Q: The target is the ribosome maturation factor RimM from Bacteroidales: MIKPQEVIKIGKVTKTHGVSGELSCIFINDIFGDDDAPYLVADIDGIFVPFFIEEYRFKSDVTALIKFEDIDDTDSAKLLLGRELYFPVKYITDSEPLNYGEGILGYKIYSAEKLIGTIEGVDDSTANVLFSVITESGEELLIPAVDDFVETIDDEKKEILMNLPEGLLDI

The starting design is a 64-residue minibinder: MPVSEEERREVLEEAERYREEQGMSRNLASLQEQMETAPDEEDLARARRVFLLFVELRERRRRR

Predicted structure:
Amino acid sequence: MIKPQEVIKIGKVTKTHGVSGELSCIFINDIFGDDDAPYLVADIDGIFVPFFIEEYRFKSDVTALIKFEDIDDTDSAKLLLGRELYFPVKYITDSEPLNYGEGILGYKIYSAEKLIGTIEGVDDSTANVLFSVITESGEELLIPAVDDFVETIDDEKKEILMNLPEGLLDI
Amino acid sequence: MPVSEEERREVLEEAERYREEQGMSRNLASLQEQMETAPDEEDLARARRVFLLFVELRERRRRR
Repeated sequence: MIKPQEVIKIGKVTKTHGVSGELSCIFINDIFGDDDAPYLVADIDGIFVPFFIEEYRFKSDVTALIKFEDIDDTDSAKLLLGRELYFPVKYITDSEPLNYGEGILGYKIYSAEKLIGTIEGVDDSTANVLFSVITESGEELLIPAVDDFVETIDDEKKEILMNLPEGLLDI
Repeated sequence: MPVSEEERREVLEEAERYREEQGMSRNLASLQEQMETAPDEEDLARARRVFLLFVELRERRRRR
């Protein structure tokens, strides 16, 4: 069995992409990308399950499209939808600390042409993944990390344009 | 709940038959390894369920 100390959390599957089983993923660090592994790990029904990678490509500093072996259509891709992704620690090189904030951290969120704040954390302690967004006043907002809210990701400016429901921003 | 040697053997024999029928699969091989090292009956059953899910996914692919 894969033990919790043998893996490290790197992100989450956010949506299906296309009809051939590709999955869009958001990352909270730069471990995947700086280091290669033959598989990533997900928690399925209370166990850590390896999913071997066929192909992947980064869409941004913090997002990628990943195709896993045996995940070949939208129905099978739903097995991973919304699940946390883990990286096997045995493939991590010793060159850098794991806490370099290279993933989605530091991105600015905009909604309705208004700066909401900066992503400083990802809360995935529940089934609903939340961005911890710090406003200019220093307040913390928890914003759902759901694909339906994301319109545009600009990696050059490190900005995310979201369509957030009005009730979510009642501050 | 600890896993009996007989129960583990039966599950692993089932997994080996599927792997022989399915051909090379890194996902199936990895899940079989997880069944070999499962610490209790619940984890063995969970790993078996996921293994059989991958068998089903691969069978659908062949029938397309």

How does it sit?

A: Mainly on its second and third helices. Binder L31, V50, L53 and F54 cover a hydrophobic patch formed by target I44, V49, F51 and L79. Around it, binder arginines pair with target D45, E69, D70, D72 and D73, while binder N27 hydrogen-bonds to target D70 and nearby backbone. All structures and effects on binding here are computed predictions, not measurements.

Q: What do P39→I, R46→K, F54→Y and R64→A do to the binder?

A: This design is predicted to bind far more weakly, with no reliable placement on the target. Binder P39 grazed target M1, R46 bonded to target D45's backbone, F54 lay against target F51 and D70, and R64 paired with target D73. Any of these could matter.

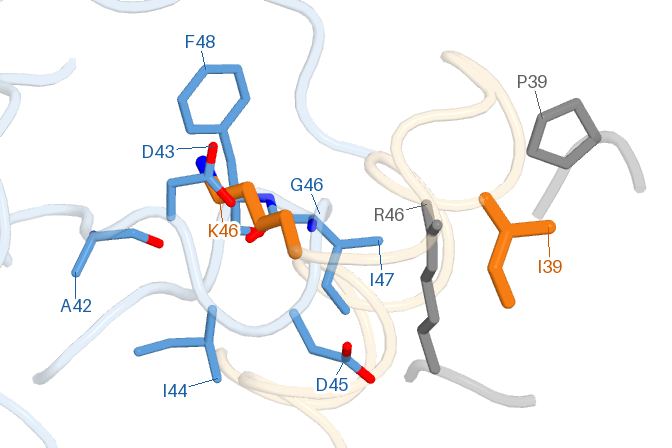
R46→K and P39→I overlaid on the earlier pose near target D45 and I47, with old side chains gray, new ones orange and target residues blue. In every panel, a dashed line is a polar contact in that particular model; the description keeps to bonds found in a majority of the models.

Q: And Q34→K with R64→P?

A: The modelled interface deteriorates sharply, and the pose becomes uncertain. Binder Q34 touched target M1 and bonded to target F48's backbone. Lysine may suit those nonpolar neighbours poorly, but proline also removes the charge that paired with target D73.

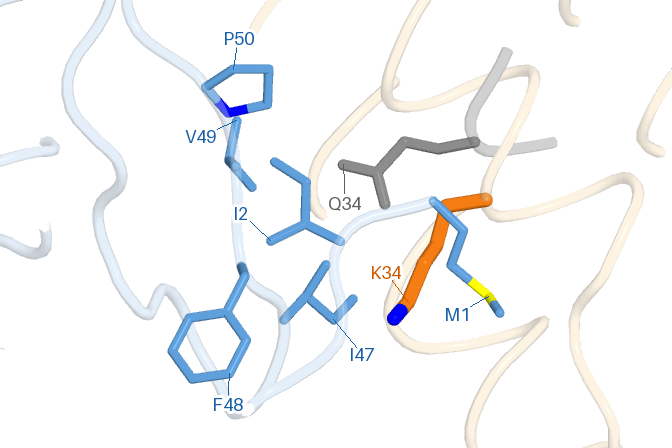
Q34→K near target M1 and F48.

Q: How about T37→N and R49→A?

A: They are predicted to weaken binding greatly, leaving no clear pose. Binder T37 hydrogen-bonded to target M1's backbone, and alanine cannot replace R49's salt bridge with target D45.

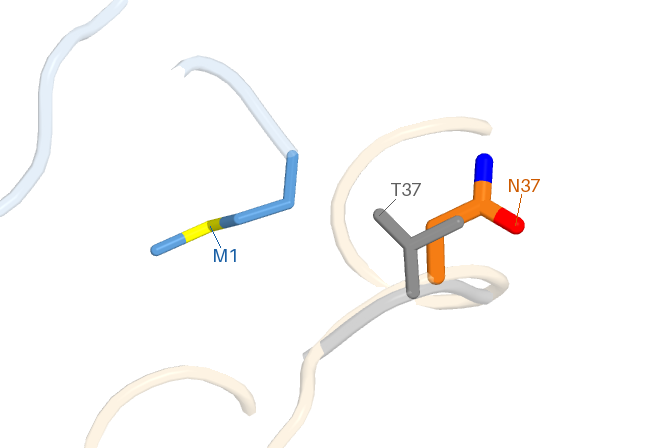
T37→N beside target M1.

Q: What about R46→E with R58→I?

A: This is expected to be a much weaker binder, with no settled position. Glutamate puts negative charge near target D45, and isoleucine gives up the salt bridge to target D70. Both plausibly suit this acidic surface badly.

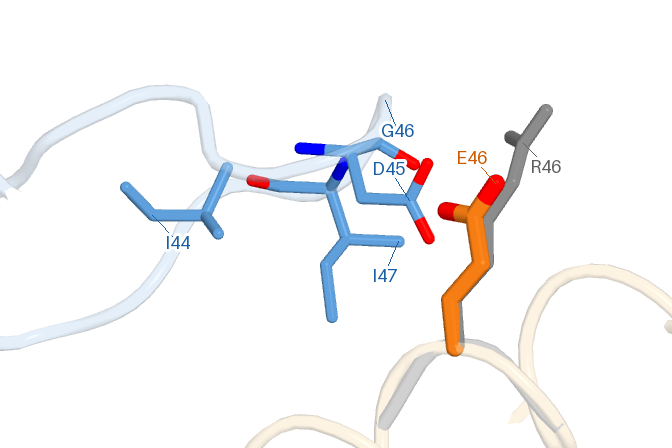
R46→E overlaid on the earlier pose near target D45 and I47.

Q: Suppose the binder takes S25→N, D43→I, R49→K and F54→H?

A: It is predicted to bind much more weakly and cannot be placed with confidence. Binder S25 skimmed target D70, D43 touched target M1, and R49 paired with target D45. Histidine at 54 offers target F51 a more polar ring, one possible cause among several.

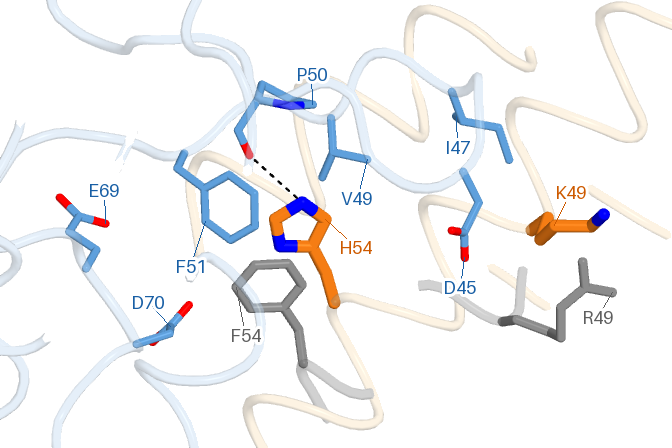
F54→H and R49→K near target F51, D70 and D45.

Q: What happens with Q34→M and A47→W?

A: The modelled interface deteriorates badly, with no dependable pose. Methionine cannot make glutamine's side-chain hydrogen bond to target F48's backbone. Binder A47 only brushed target I47, and tryptophan may be too bulky there.

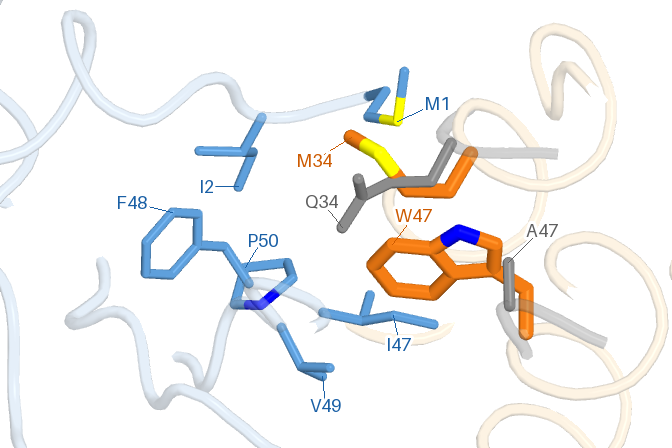
Q34→M and A47→W near target M1, I47 and F48.

Q: And D43→V with R49→H?

A: The pair is predicted to weaken binding, and the placement is doubtful. Binder D43 rested against target M1. Valine favors helices poorly, while mostly uncharged histidine is an unlikely substitute for arginine opposite target D45.

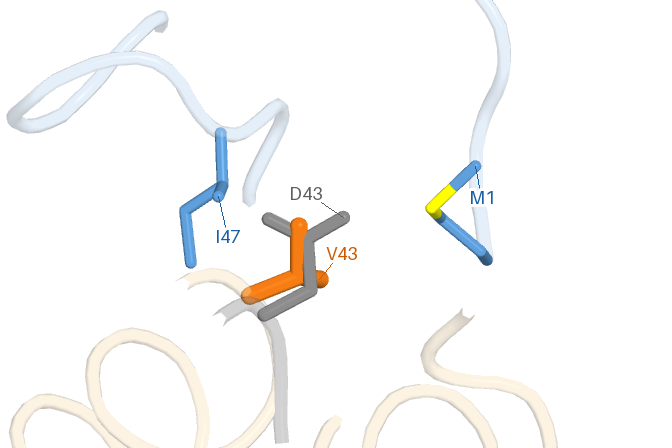
D43→V near target M1 and I47.

Q: How do S25→Y, S30→W, Q34→L and F54→E fare?

A: A far weaker binder is expected, without a trustworthy pose. Large rings replace binder serines that skimmed target D70, P50 and F52, and leucine forfeits the bond to target F48. Glutamate at 54 would face target F51 and acidic D70, a likely mismatch.

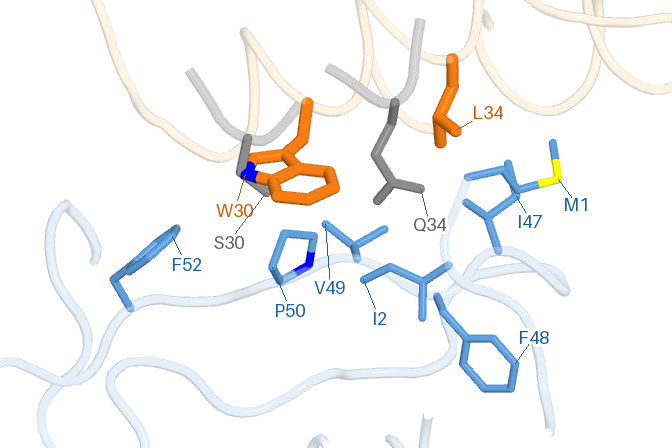
Q34→L and S30→W near target F48, P50 and F52.

Q: What of A38→E with R61→Y?

A: These are predicted to weaken binding severely, and no firm pose emerges. Binder A38 lightly touched target M1, and R61 paired with target D72. Both mutations make the binder more negative, which may hurt against an acidic target.

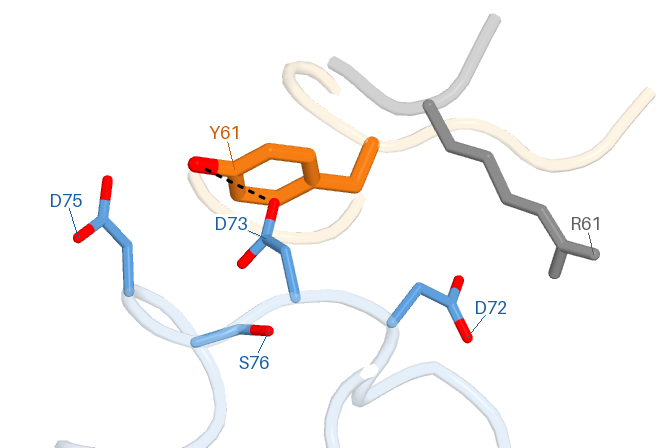
R61→Y near target D72, D73 and S76.

Q: And D43→P with R61→K?

A: The modelled interface deteriorates, leaving the binder's position unclear. Proline could disturb the helix beside target M1. Lysine keeps the charge that met target D72, but has a shorter reach.

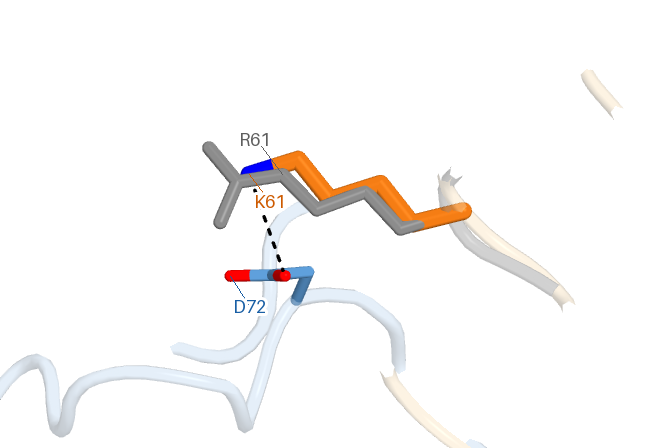
R61→K beside target D72.

Q: What does L53→W do?

A: It is predicted to bind more tightly and becomes the running best. Binder leucine touched target L79, whereas tryptophan reaches both L79 and F51. The broad ring probably covers the hydrophobic patch better, even though binder L31 loses its contact with target V49.

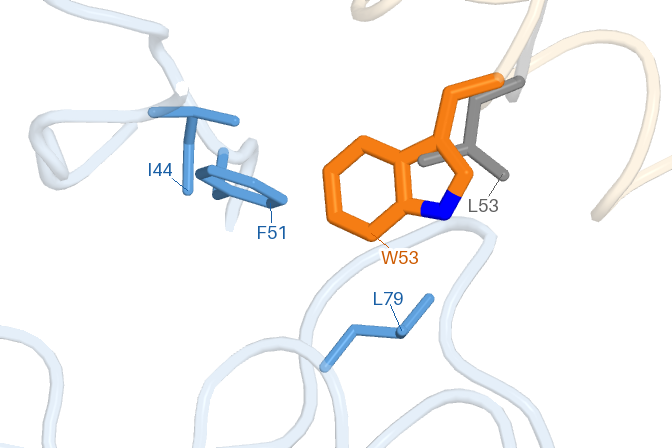
L53→W near target I44, F51 and L79.

Q: With W53 in place, what about E10→A and Q34→M?

A: The modelled interface improves, so both are carried forward. Binder position 10 has no steady target contact either way. M34 stays against target M1 without the bond to target F48's backbone. Nonpolar packing or the lower negative charge could be responsible. Q34→M's earlier showing may therefore reflect its partner, A47→W, or the absence of W53.

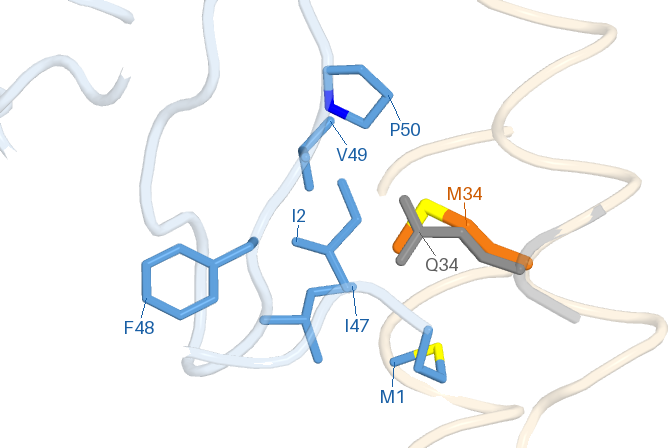
Q34→M near target M1, F48 and P50.

Q: How about N27→Y, A38→T, L57→F and R58→E?

A: This design is predicted to bind far more weakly than the running best, with no convincing pose. Binder N27 bonded to target D70 and the backbone of F52 and E69, a network tyrosine is unlikely to reproduce. Glutamate at 58 could repel target D70, and larger side chains now face target M1 and S76. The causes cannot be separated.

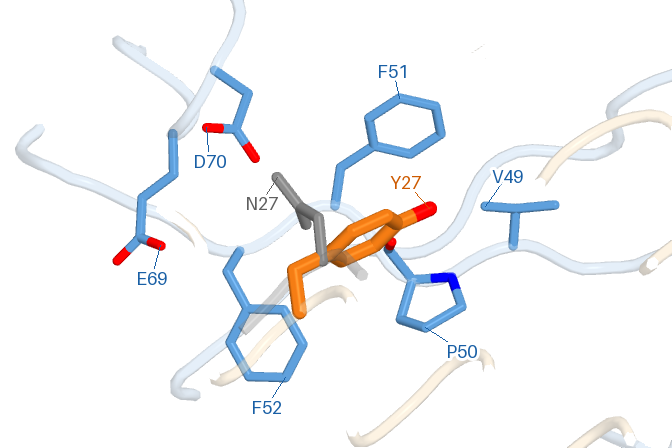
N27→Y overlaid on the earlier pose near target F52, E69 and D70.

Q: And R46→K with R61→A?

A: Predicted binding is essentially unchanged, so the running best stands. Binder K46 keeps arginine's contacts with target D45's backbone and I47, and also leans against D45. A61 loses salt bridges to target D70 and D72, while binder R60 gains a hydrogen bond to target S76, perhaps compensating.

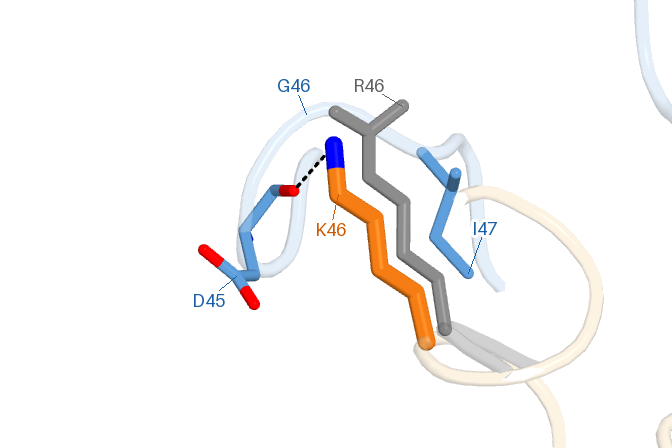
R46→K beside target D45, G46 and I47.

Q: What do E5→P and V50→M bring?

A: They are predicted to strengthen binding, and both stay. Binder V50 touched target I44 and V49; the longer, flexible methionine adds target F51 and L79. Binder W53 also gains target S76. Fuller hydrophobic packing is a plausible explanation, though position 5, which has no steady target contact, changes too.

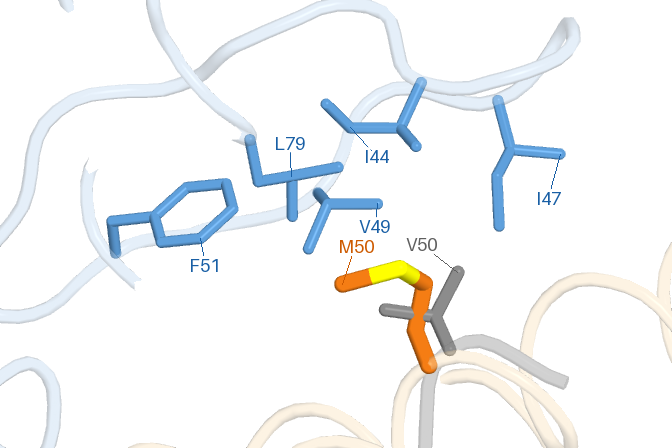
V50→M among target I44, V49, F51 and L79.

Q: What about E13→D, Q32→M, D40→T and R61→A?

A: The modelled interface deteriorates greatly. The first three positions have no steady target contact before or after, and A61 again loses the bridges to target D70 and D72. Binder N27 and S30 stop packing against target F52, and M34 leaves target P50, although binder S25 and R26 gain contacts with target E69, and M50 with target I47. R61→A appeared earlier without a net loss, so it cannot simply take the blame.

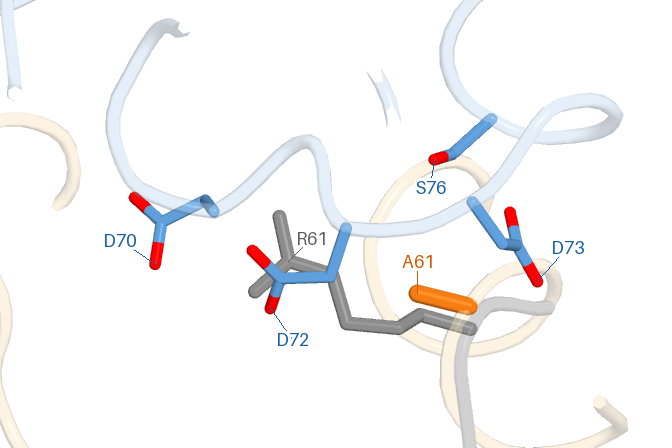
R61→A near target D70, D72 and S76, with the old binder overlaid on the new pose.

Q: And V3→P, M24→N, R46→K and E56→D?

A: This is expected to be a stronger binder, and all four are kept. Binder K46 bonds to target D45's backbone and touches target I47, just as arginine did. The other positions have no steady target contact before or after, so the contacts don't explain the gain.

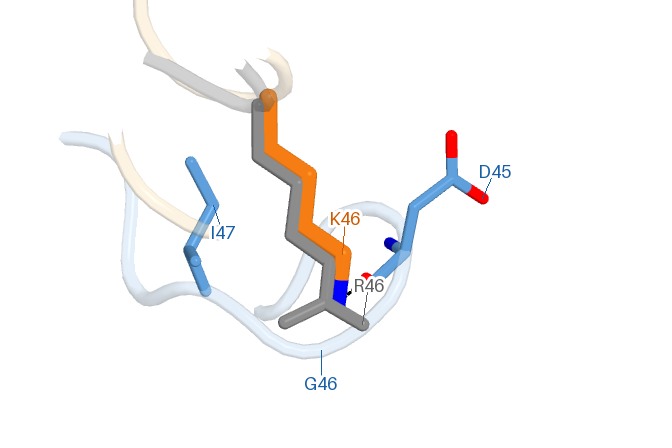
R46→K near target D45 and I47.

Q: Which design is best overall?

A: That last one, predicted to bind far more tightly than the start, with a confidently modelled interface. It carries V3→P, E5→P, E10→A, M24→N, Q34→M, R46→K, V50→M, L53→W and E56→D.

Its sequence is: MPPSPEERRAVLEEAERYREEQGNSRNLASLQEMMETAPDEEDLAKARRMFLWFVDLRERRRRR

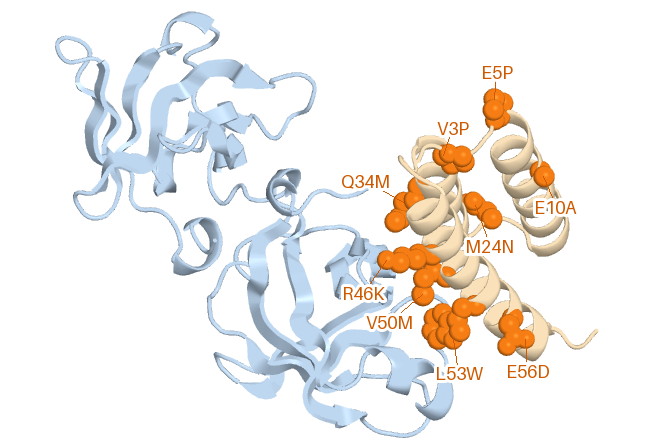
The final complex, with the target pale blue, the binder pale orange and side chains that differ from the start as orange spheres.

Q: So what does this target want from a binder?

A: The predictions favor large hydrophobic side chains at the centre. Binder M50 covers target I44, V49, F51 and L79, while binder F54 also meets F51. Binder W53, the only mutation tested alone, ends up against target I71, S76 and L79, with binder L57 also on S76.

Around that core, they favor hydrogen bonding and positive charge. Binder N27 bonds to target D70 and nearby backbone, and binder R26, R58 and R61 pair with target E69, D70 and D72, though R61 appears replaceable in one setting. Lysine or arginine at binder 46 reaches target D45's backbone, and binder M34, T37 and D43 gather around target M1.

They disfavor acidic residues at binder 46, 54 and 58, more polar replacements for F54, and bulky rings at 27, 30 and 47. Each of those came with other mutations, so these warnings remain inferences.